Researcher: The target is the archaeal sulfurtransferase complex subunit TusB.

Target sequence: MKTILFLNKLDPQAISLAEALREKGEEVDAVLIQDAVYLALRGGRYSADVERAVENGVRFYLLENDVEKRGIRHKLTADPELVDYDALVELLLREDRRVLNL

Starting nanobody, numbered sequentially along the chain: QVQLQESGGGLVQAGGSLRLSCAASGSINGLFYTGWYRQAPGKQRELLASIILFDLTKYADSVKDRFTISRDNAKNTVYLQINSLKPEDTAVYYCNSLLQLSEDNFEQYWGQGTQVTVSS

Structure prediction before any mutation:
Amino acid sequence: MKTILFLNKLDPQAISLAEALREKGEEVDAVLIQDAVYLALRGGRYSADVERAVENGVRFYLLENDVEKRGIRHKLTADPELVDYDALVELLLREDRRVLNL
Amino acid sequence: QVQLQESGGGLVQAGGSLRLSCAASGSINGLFYTGWYRQAPGKQRELLASIILFDLTKYADSVKDRFTISRDNAKNTVYLQINSLKPEDTAVYYCNSLLQLSEDNFEQYWGQGTQVTVSS
Repeated sequence: MKTILFLNKLDPQAISLAEALREKGEEVDAVLIQDAVYLALRGGRYSADVERAVENGVRFYLLENDVEKRGIRHKLTADPELVDYDALVELLLREDRRVLNL
Repeated sequence: QVQLQESGGGLVQAGGSLRLSCAASGSINGLFYTGWYRQAPGKQRELLASIILFDLTKYADSVKDRFTISRDNAKNTVYLQINSLKPEDTAVYYCNSLLQLSEDNFEQYWGQGTQVTVSS
């Protein structure tokens, strides 16, 4: 199963869900927009959780515009992939995955 | 049965406005993505505007100062407001949506198209 977790809020429970899905053998992409990009803030409250999720195979995608608007591009942990709007839409429209909106 | 249906097209004078609707019907949990396209005779279909969840929007440069995309989740409808219309805007307008049908079921649908004709 290939799963996209799509979220716009600073919600650490999404990280726990991503890791649980990985433990079941699913491919997991976590797509973060708006304030959710702060989950990946280096030294932030949840940075260790994001780092652990990446080690467990979760892939993080952050909307580039939201990262730039918040001034945190050079303050991200775990080297997430930055995507523009068009790449985000392409990711969401692939047929071979489910999307969970958290 | 899930369907998308466009409406709101018609004949309008240059400089006028129309509001196009793309309504999803049937048992759906939500609208994830909707793109508005148009196709004039003999031309390629072109993307004009799109909206994804949480109201993230993008516009083609050719229309960004005249067209506005919006949505009404209570009605499962996406709107395209098209202002300052020109004869070159004459085309069939289509919507394409990624609809959430259940927690883990997402499907793409196209509407049938609605004709917009702009007279001089």

Modeller: All structures and binding changes here are computed predictions, with none confirmed by measurement.

Researcher: What does Ile52→Tyr + Asp104→Trp do to the nanobody?

Modeller: Computed binding goes down. In CDR2, Ile52 rests against the target's helical residues Tyr85 and Leu88, while Asp104 in CDR3 touches target Arg98. The edited binder cannot be placed reliably. The larger rings may crowd the interface, but neither edit can be singled out.

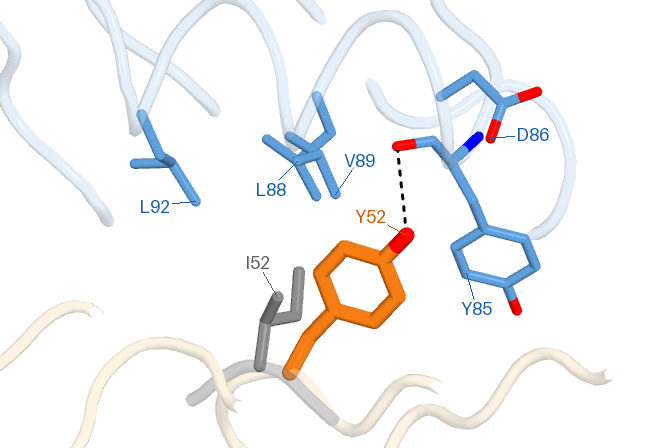
Ile52→Tyr near target Tyr85, Leu88 and Leu92, with the old side chain gray, the new one orange and target residues blue. Throughout, dashed lines are the polar contacts of just the one model drawn; some don't hold up in repeat predictions, and the text doesn't count them.

Researcher: And Ile51→Leu + Lys58→Arg, both in CDR2?

Modeller: That is expected to be a weaker binder than the start. Ile51 only grazes target Tyr85, whereas Lys58 lies against that ring and forms a salt bridge with target Asp86. Both edits preserve the general chemistry, and without a dependable pose the loss is unexplained.

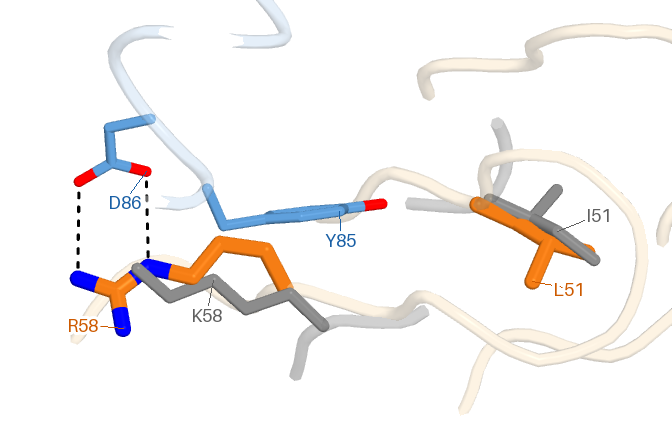
Ile51→Leu + Lys58→Arg beside target Tyr85 and Asp86.

Researcher: How about Phe54→Leu + Leu56→Arg?

Modeller: The pair is computed to be unfavorable. These CDR2 residues cover a largely nonpolar patch: Phe54 meets target Phe6, Asn8 and Ile33, and Leu56 meets target Ile33, Leu63 and Tyr85. Burying a charge there could be costly, though the new arrangement is uncertain and either edit may contribute.

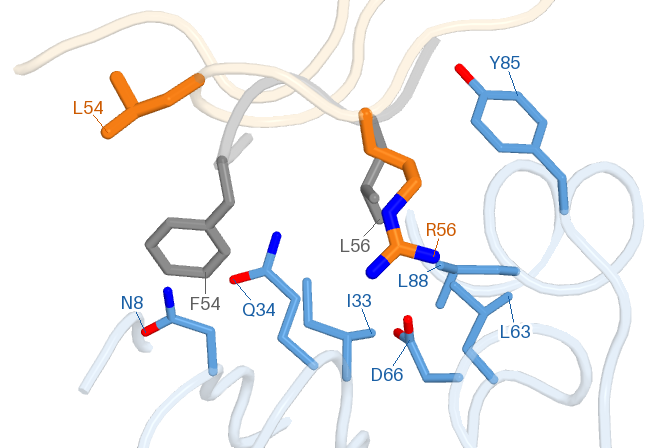
Phe54→Leu + Leu56→Arg, overlaid on the earlier pose, near target Asn8, Ile33, Leu63 and Tyr85.

Researcher: What happens with Tyr33→Asp?

Modeller: Computed binding falls. Tyr33, in CDR1, leans on Val89 and Leu93 of the target helix. No trustworthy pose emerges for aspartate, but a short, charged side chain is probably a poor substitute for a ring covering hydrophobic residues.

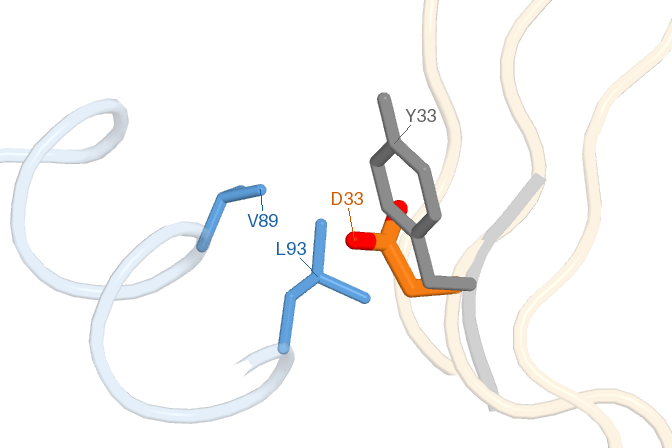
Tyr33→Asp, overlaid on the earlier pose, with target Val89 and Leu93.

Researcher: And its neighbor, Phe32→Leu?

Modeller: Computed binding goes up sharply, and this becomes the working design. Phe32 touches target Phe6, Val99 and Asn101, all on strands, while leucine keeps only Val99. The contacts alone do not explain the gain; perhaps the smaller side chain fits with less strain.

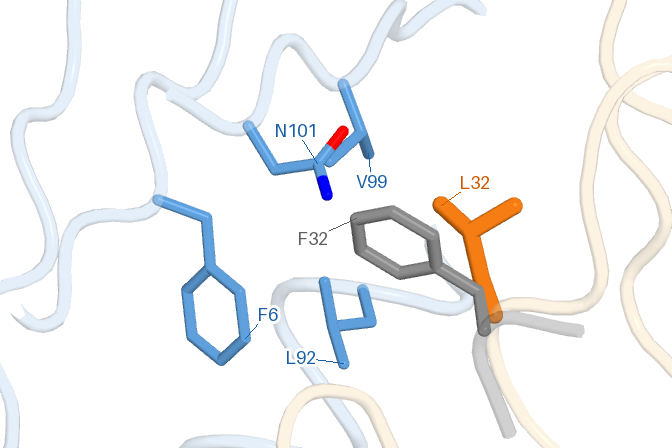
Phe32→Leu among target Phe6, Leu92, Val99 and Asn101.

Researcher: Building on that, what about Lys58→Ile + Asp104→Trp?

Modeller: It is expected to be a much weaker binder. In the working design, Lys58 and Asp104 form salt bridges with target Asp86 and Arg98, respectively. Uncharged replacements cannot keep those pairings, which may matter, but the new pose is too uncertain to interpret.

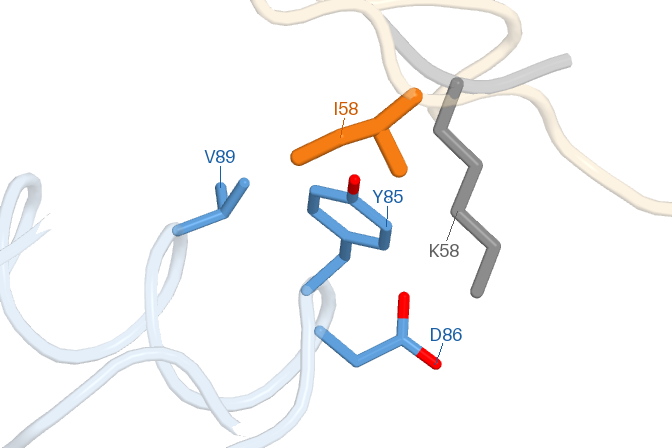
Lys58→Ile near target Tyr85, Asp86 and Val89.

Researcher: How does Leu56→Ile + Asp104→Tyr fare?

Modeller: It is computed to be unfavorable. Ile56 still touches target Ile33 but trades a backbone hydrogen bond to target Tyr85 for packing. Tyr104 lies against target Met1 and Arg98, without the salt bridge. The added packing seemingly fails to repay the lost polar interactions.

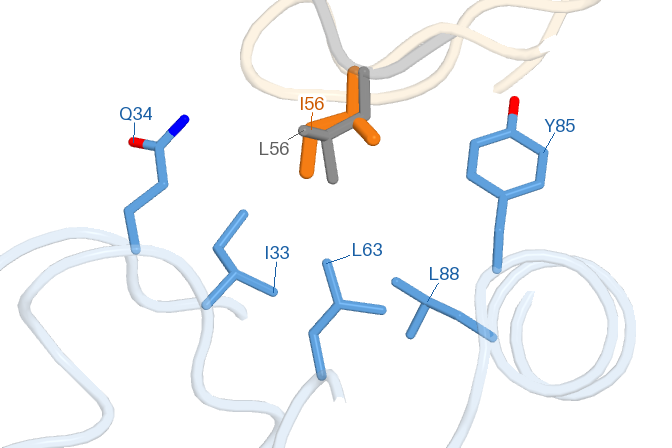
Leu56→Ile with target Ile33, Leu63 and Tyr85.

Researcher: What about Leu53→Phe + Lys58→Arg?

Modeller: Computed binding drops steeply. Phe53 keeps leucine's contacts with target Phe6 and Asn101 and adds Val99, while Arg58 preserves those with target Tyr85 and Asp86. However, binder Ser50 loses its backbone hydrogen bond to Tyr85, and binder Ile52 no longer rests on that ring. Extra bulk from either edit may unseat this part of CDR2.

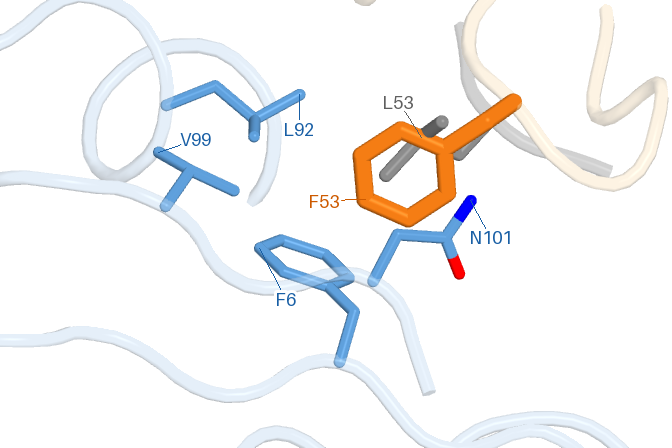
Leu53→Phe among target Phe6, Val99 and Asn101.

Researcher: And Leu53→Asp + Phe54→Tyr?

Modeller: A weaker binder is expected. Asp53 hydrogen-bonds to target Asn8 instead of covering Phe6 and Asn101, and Tyr54 holds none of phenylalanine's contacts with target Phe6, Asn8 and Ile33. The binder shifts, its Leu32 leaving target Val99 for Phe6 and Leu92. Reduced nonpolar coverage by CDR2 is a plausible cause.

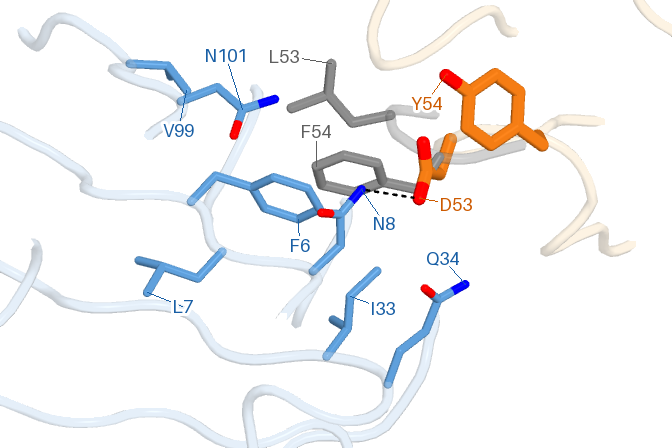
Leu53→Asp + Phe54→Tyr near target Phe6, Asn8, Ile33 and Asn101.

Researcher: What does Phe106→Ser do in CDR3?

Modeller: It is computed to be favorable and joins the working design. Phe106 lies against target Arg98 and Val99, whereas serine merely brushes target Arg97. Meanwhile, binder Leu98 gains contact with target Leu92, so removing the ring may let CDR3 settle closer to the helix.

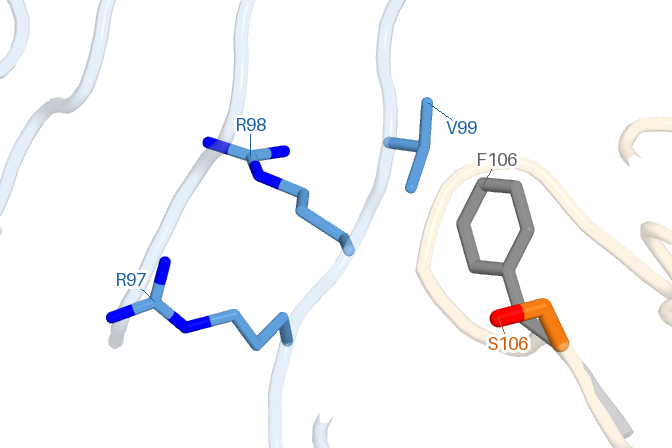
Phe106→Ser beside target Arg97, Arg98 and Val99.

Researcher: And Leu53→Ser?

Modeller: Computed binding is essentially unchanged, so leucine stays. Serine still touches target Phe6 and replaces packing against target Asn101 with a hydrogen bond, while binder Leu56 loses its packing on target Tyr85. These changes appear to cancel, suggesting that position 53 need not be hydrophobic.

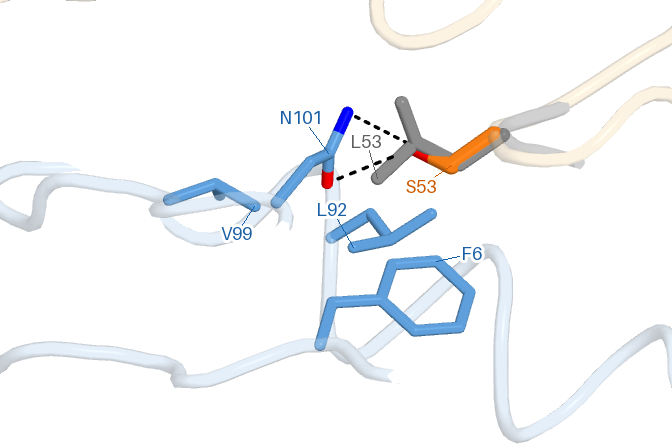
Leu53→Ser with target Phe6 and Asn101.

Researcher: How about Tyr33→Ile + Lys58→Val?

Modeller: That is computed to be strongly unfavorable. It removes both the ring covering target Val89 and Leu93 and the charge paired with target Asp86, and the binder has no reliable placement. Together with Tyr33→Asp, it hints that the tyrosine matters, although valine could share the blame.

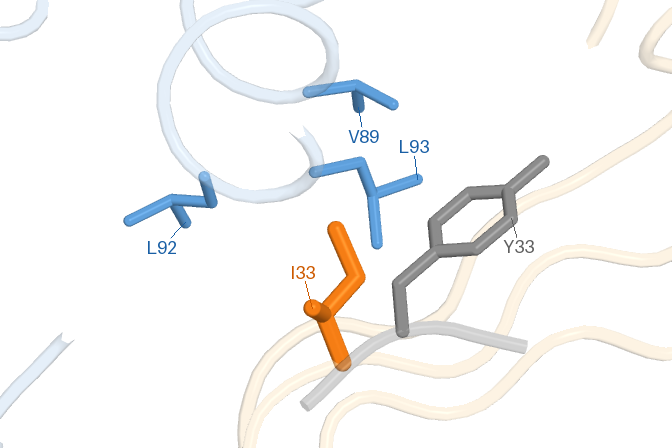
Tyr33→Ile near target Val89, Leu92 and Leu93.

Researcher: What comes of Leu32→Gln + Ser50→Asp?

Modeller: Computed binding stays about level, and neither edit is kept. Gln32 retains contact with target Val99 and adds a hydrogen bond to its backbone. Asp50 preserves serine's hydrogen bonds to target Tyr85 and also presses against it, but binder Leu56 loses its packing there. The cost of stripping water from polar groups may offset the gains.

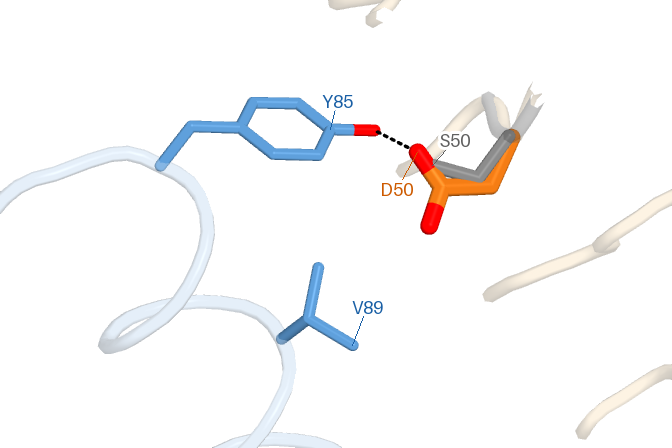
Ser50→Asp beside target Tyr85 and Val89.

Researcher: And Lys58→Gly + Asn105→Phe?

Modeller: This is expected to be a much stronger binder, and both edits enter the working design. Gly58 gives up the salt bridge to target Asp86 and swaps packing on target Tyr85 for a backbone hydrogen bond. In CDR3, Asn105 has no steady partner, and Phe105 only skims target Leu100.

The pose shifts too: binder Leu32 reaches target Asn101, while binder Ile52 and Leu53 pick up target Phe6 and Asn8, respectively, as binder Phe54 releases them. This reseating may explain the gain, but neither edit is tested alone.

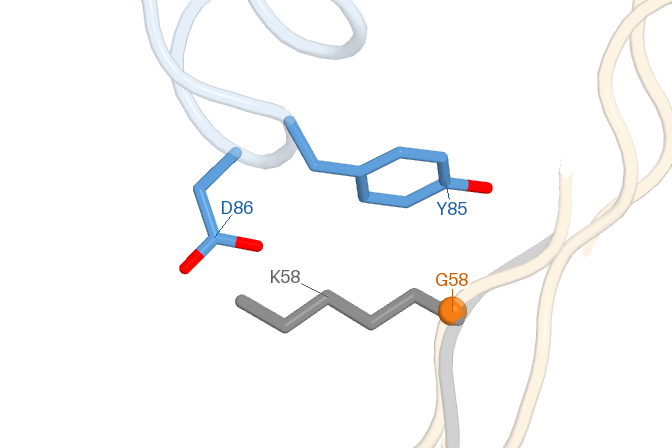
Lys58→Gly beside target Tyr85 and Asp86.

Researcher: What about the binder's Leu99→Ile?

Modeller: Computed binding goes down. Neither side chain at this CDR3 position touches the target steadily, yet the pose moves. Binder Phe54 returns to target Phe6, Asn8 and Ile33, while binder Ile52 loses target Phe6 and Leu88, and binder Leu32 loses target Asn101. Branching nearer the backbone may reshape the loop and act indirectly.

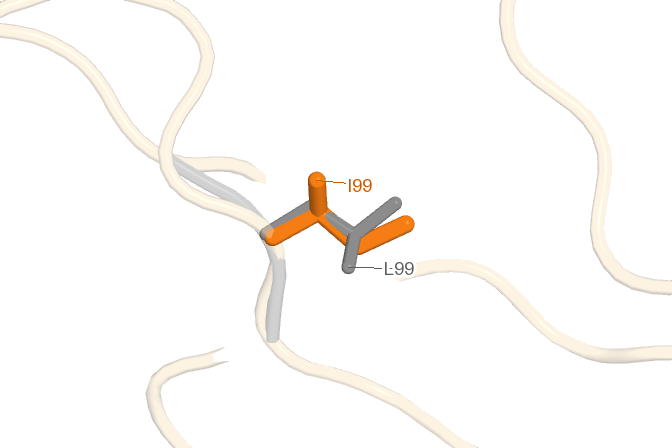
Leu99→Ile, with the old binder overlaid on the new pose and no target residue close enough to draw.

Researcher: How does Leu53→Pro turn out?

Modeller: It is computed to be unfavorable. Proline keeps target Phe6 but exchanges Asn8 for Asn101. Binder Phe54 regains its old contacts, but binder Gly58 loses its hydrogen bond to target Tyr85, and binder Leu56 leaves target Leu63. Proline's constrained backbone may distort CDR2.

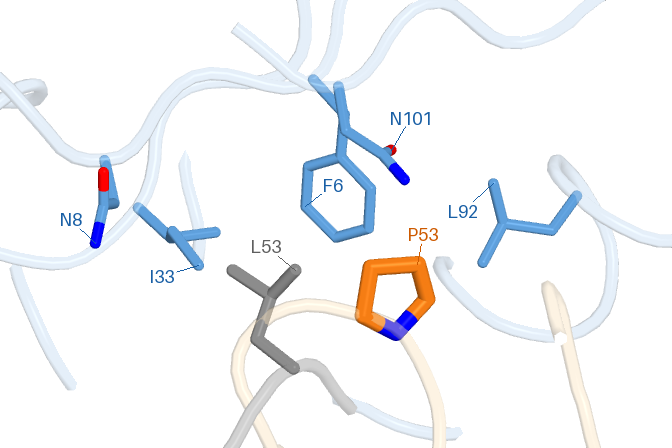
Leu53→Pro among target Phe6, Asn8 and Asn101.

Researcher: And Gln108→Trp?

Modeller: A far weaker binder is expected. Gln108, in CDR3, touches target Leu93 and hydrogen-bonds to its backbone; tryptophan keeps only the packing. The binder shifts, and its Leu32, Ile52 and Leu53 lose target Asn101, Phe6 and Asn8, respectively. The lost bond, the added bulk or both may be responsible.

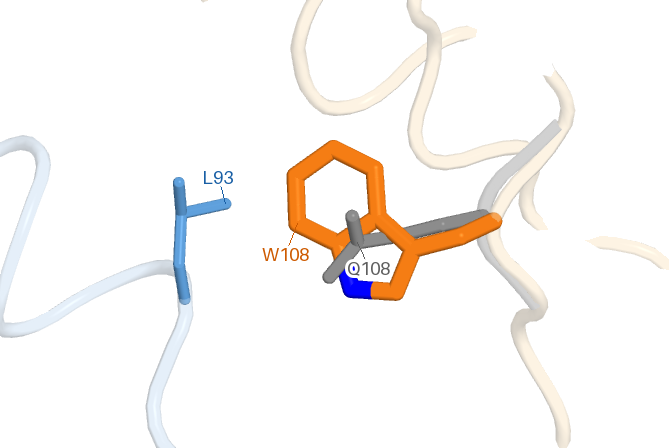
Gln108→Trp beside target Leu93, with the old binder overlaid on the new pose.

Researcher: Which design is best overall?

Modeller: The one carrying Phe32→Leu + Lys58→Gly + Asn105→Phe + Phe106→Ser. It is expected to bind much more strongly than the start, and its interface is modelled with confidence.

Final sequence: QVQLQESGGGLVQAGGSLRLSCAASGSINGLLYTGWYRQAPGKQRELLASIILFDLTGYADSVKDRFTISRDNAKNTVYLQINSLKPEDTAVYYCNSLLQLSEDFSEQYWGQGTQVTVSS

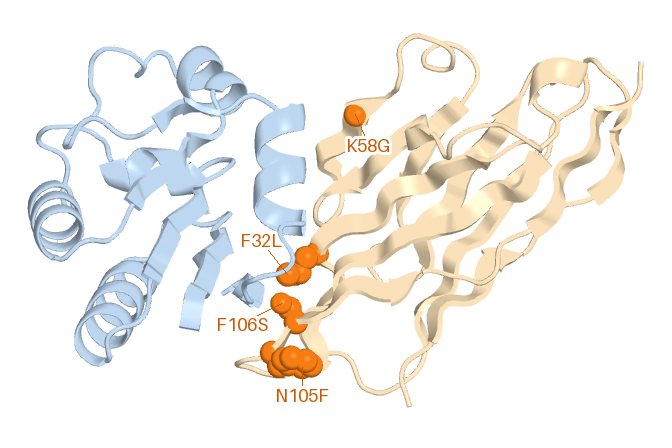
The whole final complex, with the target pale blue, the binder pale orange and side chains that differ from the start as orange spheres.

Researcher: So what does this target want from a binder?

Modeller: The predictions favor nonpolar coverage of the target's helix and neighboring strands. Binder Tyr33 covers target Val89 and Leu93; binder Ile52 sits among target Phe6, Tyr85, Leu88 and Leu92; and binder Leu32, Leu56 and Leu98 extend that surface. Hydrogen bonds surround it, from binder Ser50 and Gly58 to target Tyr85, and from binder Gln100, Ser106 and Gln108 to the target backbone at Asn101, Val99 and Leu93.

On the binder, they prefer leucine at 32 and serine at 106 over phenylalanine, and glycine at 58 together with phenylalanine at 105, even at the price of a salt bridge. Position 53 tolerates serine in the setting tried.

They argue against aspartate at 33, proline at 53, isoleucine at 99 and tryptophan at 108. Aromatic residues at 52, 53 or 104 and arginine at 56 also look unpromising, although that evidence comes only from paired edits. Overall, the predictions favor side chains that let the loops sit well together, even when the edited residue itself touches less of the target.